User: What surface does this nanobody cover on its target, a TLDc domain-containing protein from Emiliania huxleyi?

Target sequence: MSGTILTARDNKKAFYSLLRQSSQPGWRKKPKLQLLFDSSRDGWNCPTFHQKCDNRGPTVSVCQMQDGTVCGGFTQTDWRSSGNYVSSAGSAFLFRLKYRGQPAPYRANSTGSNDLMDSSSYGPTFGGGQDLMLFYNNNYTSSNGGINMNSYSYPYDPLTGGSYPLTGGYSQMTQPGNNYRVSNLAARRGTDETVCGV

Starting nanobody: QVQLVESGGGLVRTGGSLRLSCAASGSISGIALIKWYRQAPGLQREWIATIKDDGEVRYASSVEGRFTGSRENEETVYLYLNNLEPEDTAVYYCEVQRFGGPFTYWGQGTQVTVSS

Predicted complex (target, then binder):
Amino acid sequence: MSGTILTARDNKKAFYSLLRQSSQPGWRKKPKLQLLFDSSRDGWNCPTFHQKCDNRGPTVSVCQMQDGTVCGGFTQTDWRSSGNYVSSAGSAFLFRLKYRGQPAPYRANSTGSNDLMDSSSYGPTFGGGQDLMLFYNNNYTSSNGGINMNSYSYPYDPLTGGSYPLTGGYSQMTQPGNNYRVSNLAARRGTDETVCGV
Amino acid sequence: QVQLVESGGGLVRTGGSLRLSCAASGSISGIALIKWYRQAPGLQREWIATIKDDGEVRYASSVEGRFTGSRENEETVYLYLNNLEPEDTAVYYCEVQRFGGPFTYWGQGTQVTVSS
Repeated sequence: MSGTILTARDNKKAFYSLLRQSSQPGWRKKPKLQLLFDSSRDGWNCPTFHQKCDNRGPTVSVCQMQDGTVCGGFTQTDWRSSGNYVSSAGSAFLFRLKYRGQPAPYRANSTGSNDLMDSSSYGPTFGGGQDLMLFYNNNYTSSNGGINMNSYSYPYDPLTGGSYPLTGGYSQMTQPGNNYRVSNLAARRGTDETVCGV
Repeated sequence: QVQLVESGGGLVRTGGSLRLSCAASGSISGIALIKWYRQAPGLQREWIATIKDDGEVRYASSVEGRFTGSRENEETVYLYLNNLEPEDTAVYYCEVQRFGGPFTYWGQGTQVTVSS
């Protein structure tokens, strides 16, 4: 199954529009996207996420919530299971494509501190607050999984006025496996024909 | 094991002020965020302020301009409540979010009651 959240045309177009705002070269052209991990296929399993996503170069992590909100994070820095916060060298950003089912593109650039939490015990995790933590550990109870979208390393969305960078309020994604889906995709620039053959 | 203790609540007249504090009973290394919430009887817990480790503070629109959060040190945070109204009556809680994990710590709360 290759049906990812970004296979929807409107989500894909919105994401590319946000990615083109990057200052690094090579993102003004449409990248090649390769599915690495999807929660509906691979489960909510941190070891599986890292087995599939570590050392794969630039990646985009995308979440679709039950309320129709679509958000995620992008980084040029590899996941490596280092156990530490790592710098993205200004490449990481959080994004929203839809808010409660409606188009609401927004990009929150890293402010430079604690851009990624690169731990084998977590799924894709951005920021020191954690600003976006799509899942952690293999226990799927509400207290041990879910998304915690505090604005620490990435600014809040001024359009929604909340303390949370992407949703403008308390996230409804409080448990992995409850009412949301995650996909992680490798993003390749500058060599479109060769990257997709990996 | 670390415990959070909120204090400074009490009975105050409309228009009055209080200073709430949130203090750790032990050391919590690597605090990223300290958040204040309140809960009136029968209502859901409401976020009111977030204090970042660098001192930046963000507020809910319901309290902006009236409440001021500040960080005294790594163990103690204040929330100044000014121009209080009866609608501010609630139990006020602090929550601490550390770097490096999903673990948070909560206090037992401190009661604020605003009378006319």

Reply: It covers a patch of loops and strands rich in tyrosines. The binder's CDR1 and CDR2 gather around target Tyr152, while CDR3 reaches across target Tyr85, Tyr122 and Tyr136. Numbering is sequential along each chain, without an antibody scheme. All structures and outcomes here come from computation, not from experimental measurement.

User: What does A32T do in CDR1?

Reply: It ranks lower than the start. Binder Ala32 packs against target Tyr152, and with threonine the complex cannot be modelled reliably. A branched, polar side chain may fit poorly beside that ring.

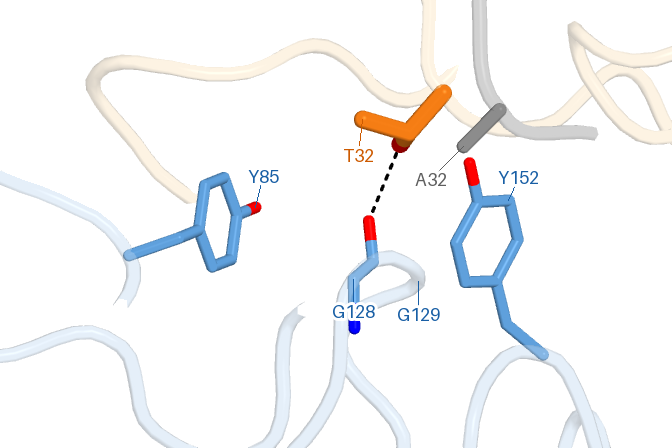
A32T is shown near target Tyr85, Gly128, Gly129 and Tyr152, with the old side chain gray, the new one orange and target residues blue. Each close-up shows one of several predicted models, with close polar atoms joined by dashes; the text goes by what most predictions agree on, which may be fewer bonds.

User: And R58L, in CDR2?

Reply: Computed binding goes down. Binder Arg58 lies against target Tyr156, while the leucine variant has no dependable placement. Arginine's reach or charge may matter here. The start remains the best design so far.

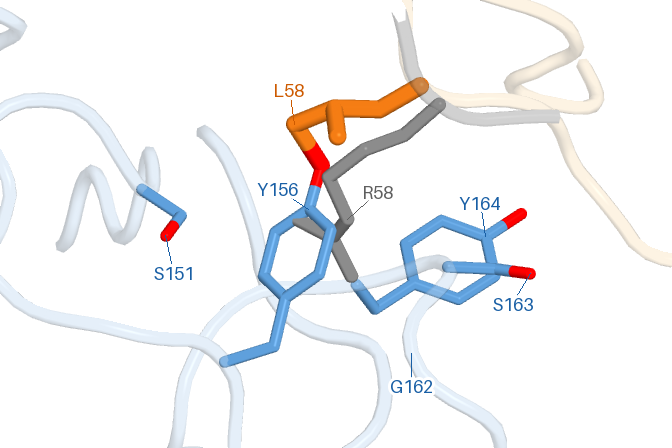
R58L is shown with target Ser151, Tyr156 and Ser163.

User: What about T50Y in CDR2 together with F99L in CDR3?

Reply: This variant is expected to be a weaker binder. Binder Thr50 only grazes target Ser163, whereas Phe99 nestles against target Tyr85, Gly128 and Tyr152. The model leaves the new arrangement uncertain, and either the added bulk or the lost ring could be responsible.

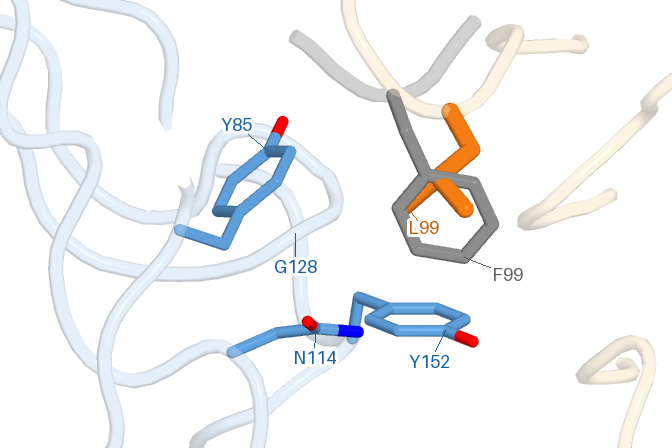
F99L is shown among target Tyr85, Asn114, Gly128 and Tyr152.

User: Suppose F99L is paired with P102G instead?

Reply: That also ranks below the start. Besides removing the ring of binder Phe99, it removes Pro102, which rests on target Tyr122, Met133 and Tyr136. No trustworthy binding position emerges. Glycine could loosen CDR3, but neither swap is isolated.

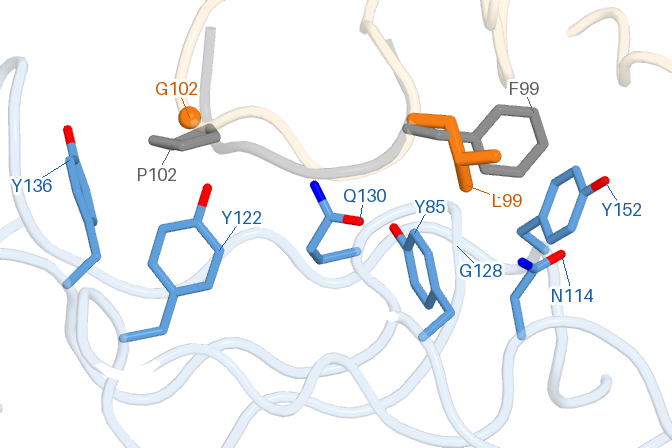
F99L and P102G are laid onto the earlier design's pose, near target Tyr85, Tyr122, Tyr136 and Tyr152.

User: How does P102M fare alone?

Reply: Computed binding is essentially unchanged. Methionine keeps proline's packing against target Tyr122 and Tyr136, though not Met133, so another nonpolar side chain can apparently cover these rings. The start stays in place.

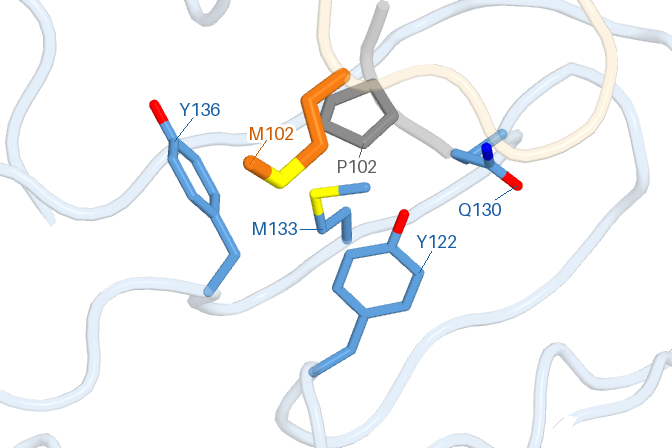
P102M is shown beside target Tyr122, Met133 and Tyr136.

User: What happens with G101D and T104S, both in CDR3?

Reply: The pair is expected to enhance affinity, and it becomes the best design so far. Binder Asp101 keeps glycine's backbone hydrogen bond to target Gln130, and neither threonine nor serine at 104 makes a lasting contact. The nanobody shifts, bringing its Phe103 against target Tyr136. The benefit may be indirect, and it cannot be assigned to either swap.

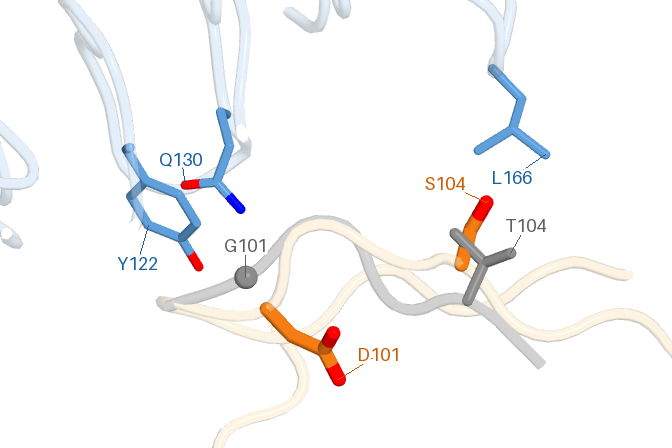
G101D and T104S are shown with target Tyr122, Gln130 and Leu166.

User: From there, what does S104D do?

Reply: It ranks about level. Binder Asp104 gains a hydrogen bond to target Asn148. As the nanobody moves, its Trp47 meets target Gly162 and its Gln97 meets Asn150, but its Phe103 leaves Tyr136. Gains and losses may cancel, and Ser104 is kept.

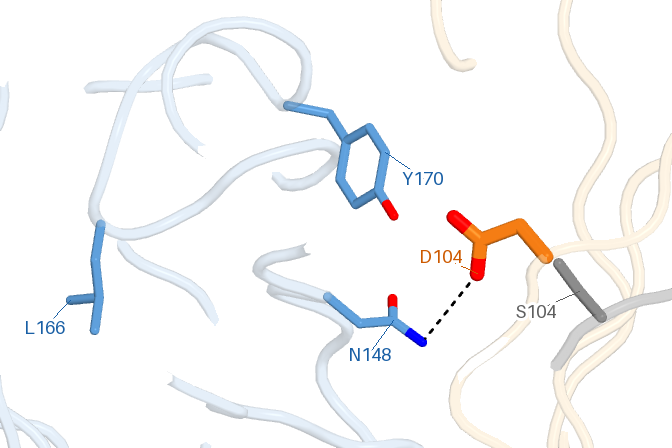
S104D is shown near target Asn148, Leu166 and Tyr170.

User: What about L33A in CDR1?

Reply: This variant is expected to be a stronger binder and is carried forward. Binder Leu33 packs against target Asn150 and Tyr152, whereas alanine has no steady contact. The nanobody resettles: its Trp47 reaches target Asn150 and Tyr156, and its Arg58 hydrogen-bonds to the Tyr152 backbone, although its Lys35 loses a bond to Asn150. Trimming the side chain may let the neighbours seat better.

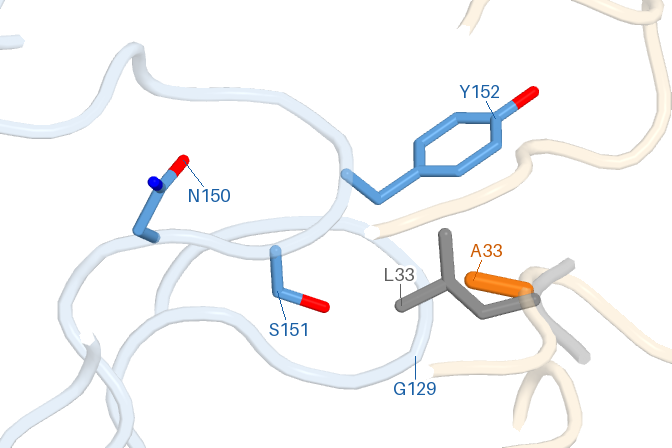
L33A is shown beside target Asn150, Ser151 and Tyr152.

User: And F103K in CDR3?

Reply: Computed binding drops sharply, so Phe103 stays. In the best design so far it only brushes target Tyr136, and lysine finds no stable partner. Three other binder contacts disappear: Trp47 with target Asn150, Gln97 with Ser151, and the Asp101 backbone with Gln130. The ring may help hold CDR3 in shape.

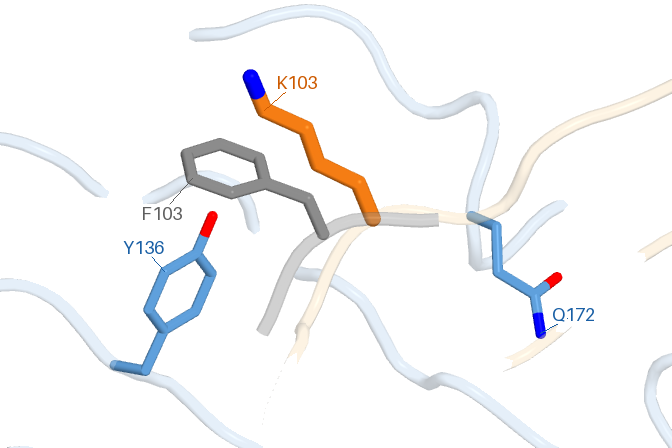
F103K is shown near target Tyr136 and Gln172.

User: What does K35T do, at the end of CDR1?

Reply: The ranking hardly moves. Binder Lys35 by now hydrogen-bonds to target Asn148, and the shorter threonine makes no regular contact. With a shift in position, binder Trp47 also loses target Tyr156, and Gln97 loses Ser151. These contacts seem dispensable, but the swap is not adopted.

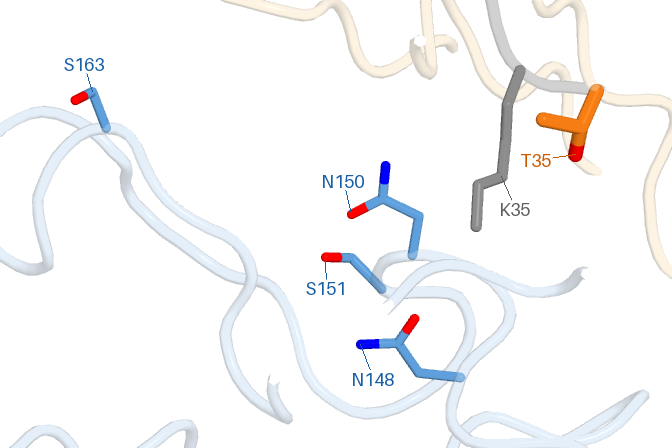
K35T is shown with target Asn148, Asn150 and Ser151.

User: How about F99M on its own?

Reply: It ranks far below the best design so far. Binder Phe99 sits against target Tyr85, Gly128 and Tyr152, and with methionine the prediction settles on no reliable complex. A flexible nonpolar chain seems a poor substitute for a flat ring between tyrosines.

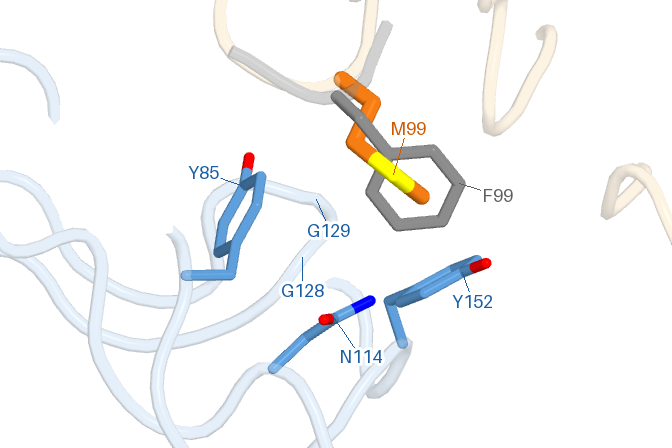
F99M is shown among target Tyr85, Gly128 and Tyr152.

User: And G100F, next door?

Reply: Computed binding goes up, making this the best design so far. Binder Phe100 retains glycine's backbone hydrogen bonds to target Tyr85 and Tyr122, and adds packing against Tyr85 and Met117, both on strands. Covering that nonpolar surface probably outweighs what the accompanying shift costs: binder Trp47 loses target Tyr156, and Gln97 loses Ser151.

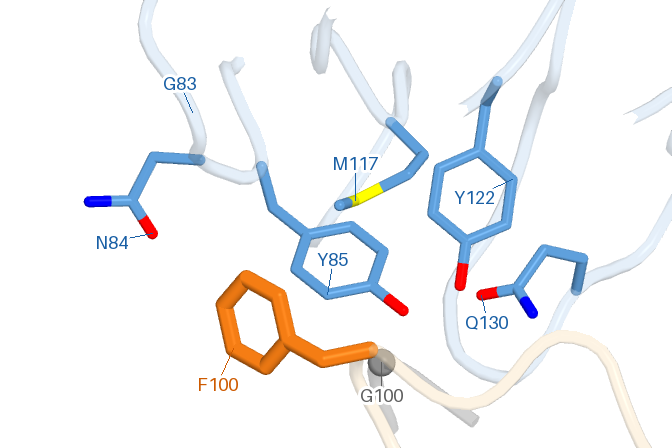
G100F is shown beside target Tyr85, Met117 and Tyr122.

User: What comes of K35R with K52D, across CDR1 and CDR2?

Reply: Together they are expected to reduce affinity greatly, so both lysines stay. Binder Arg35 trades lysine's packing on target Asn150 for packing and a hydrogen bond with Ser151. Binder Asp52 still touches target Tyr152 but lacks lysine's bond to its backbone, and the shifted Trp47 regains target Tyr156. Aspartate cannot donate that hydrogen bond, a plausible cause, though the swaps are not separated.

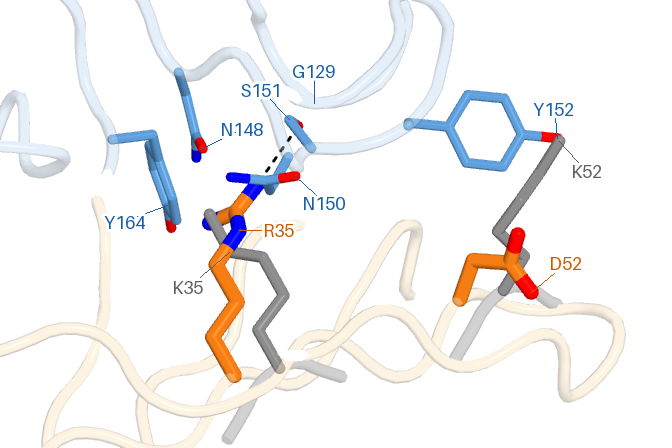
K35R and K52D are shown with target Asn150, Ser151 and Tyr152.

User: What does F99P do?

Reply: The variant is expected to be a much weaker binder, and it is set aside. The aromatic packing against target Tyr85, Gly128 and Tyr152 gives way to an uncertain binding position. Proline offers much less surface and may also distort CDR3.

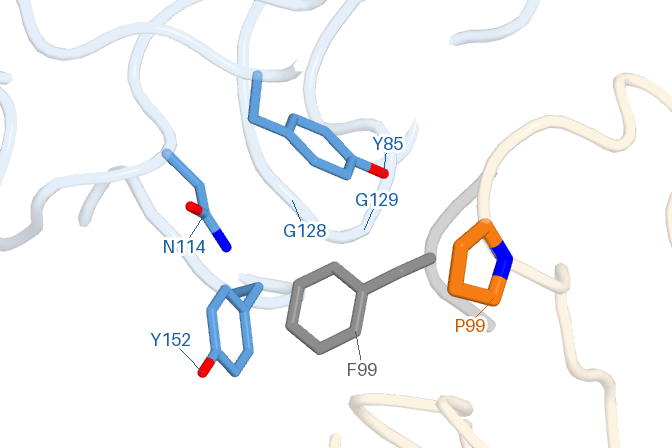
F99P is shown near target Tyr85, Gly128 and Tyr152.

User: And A32L, in CDR1?

Reply: It ranks much lower, and Ala32 stays. Leucine keeps alanine's contact with target Tyr152 and adds Gly128, but the nanobody shifts. Binder Phe99 loses Gly128, Arg58 loses a bond to the target's Ser151 backbone, and the Phe100 backbone loses its bond to target Tyr122. Together with the threonine result, this suggests little spare room here.

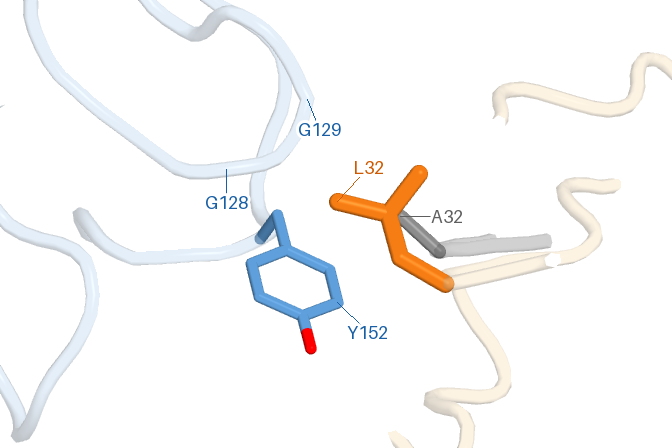
A32L is shown beside target Gly128, Gly129 and Tyr152.

User: What about F99N?

Reply: Computed binding falls steeply. Binder Asn99 touches target Tyr85 and hydrogen-bonds to it and to the Gly129 backbone, but gives up phenylalanine's packing against Gly128 and Tyr152. The new polar bonds apparently cannot replace the ring.

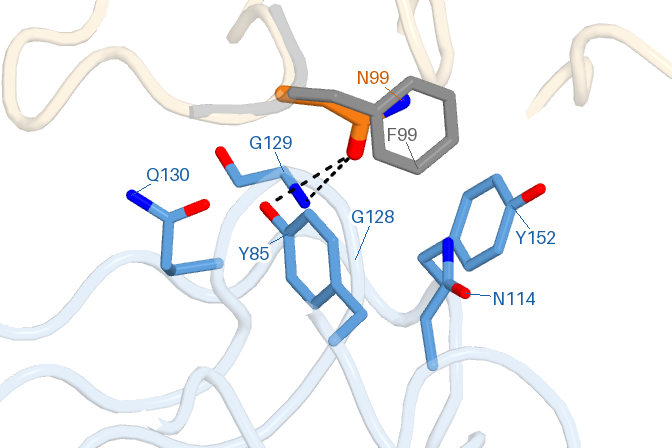
F99N is shown among target Tyr85, Gly128, Gly129 and Tyr152.

User: Which design comes out on top overall?

Reply: The one carrying L33A, G100F, G101D and T104S. It ranks far above the start, with a moderately confident predicted interface, though whether it really binds is unknown.

Final nanobody: QVQLVESGGGLVRTGGSLRLSCAASGSISGIAAIKWYRQAPGLQREWIATIKDDGEVRYASSVEGRFTGSRENEETVYLYLNNLEPEDTAVYYCEVQRFFDPFSYWGQGTQVTVSS

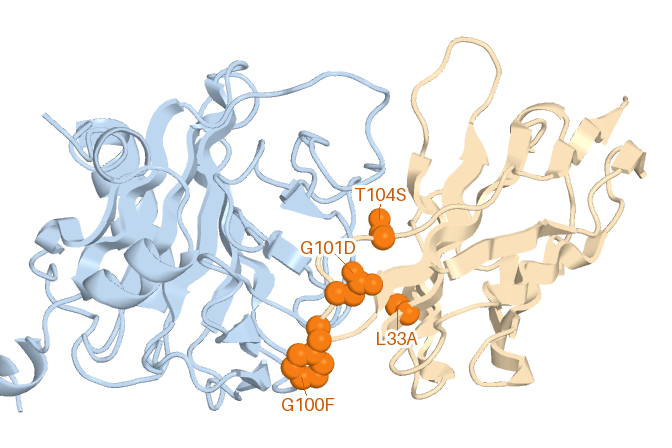
The whole final complex is shown with the target pale blue, the binder pale orange and the side chains that differ from the start as orange spheres.

User: So what does this target want from a binder?

Reply: The predictions favor an aromatic CDR3 against the target's tyrosines. Binder Phe99 fits against target Tyr85, Gly128 and Tyr152, Phe100 covers Tyr85 and Met117, and Phe103 meets Tyr136. Proline or methionine suits binder position 102. The backbone at 100 and 101 hydrogen-bonds to target Tyr85, Tyr122 and Gln130, with Asp101 and Ser104 supported only as a pair.

Around target Tyr152, the predictions favor small side chains at binder positions 32 and 33, and keeping the long hydrogen-bond donors Lys52 and Arg58. Binder Asp53 and Gln97 also form hydrogen bonds, but no swap tests them. Positions 35 and 104 allow some variation.

The changes to avoid are enlarging 32, removing the ring at 99, placing lysine at 103 or leucine at 58, and combining Arg35 with Asp52. An added contact is not enough if it displaces those that carry the interface.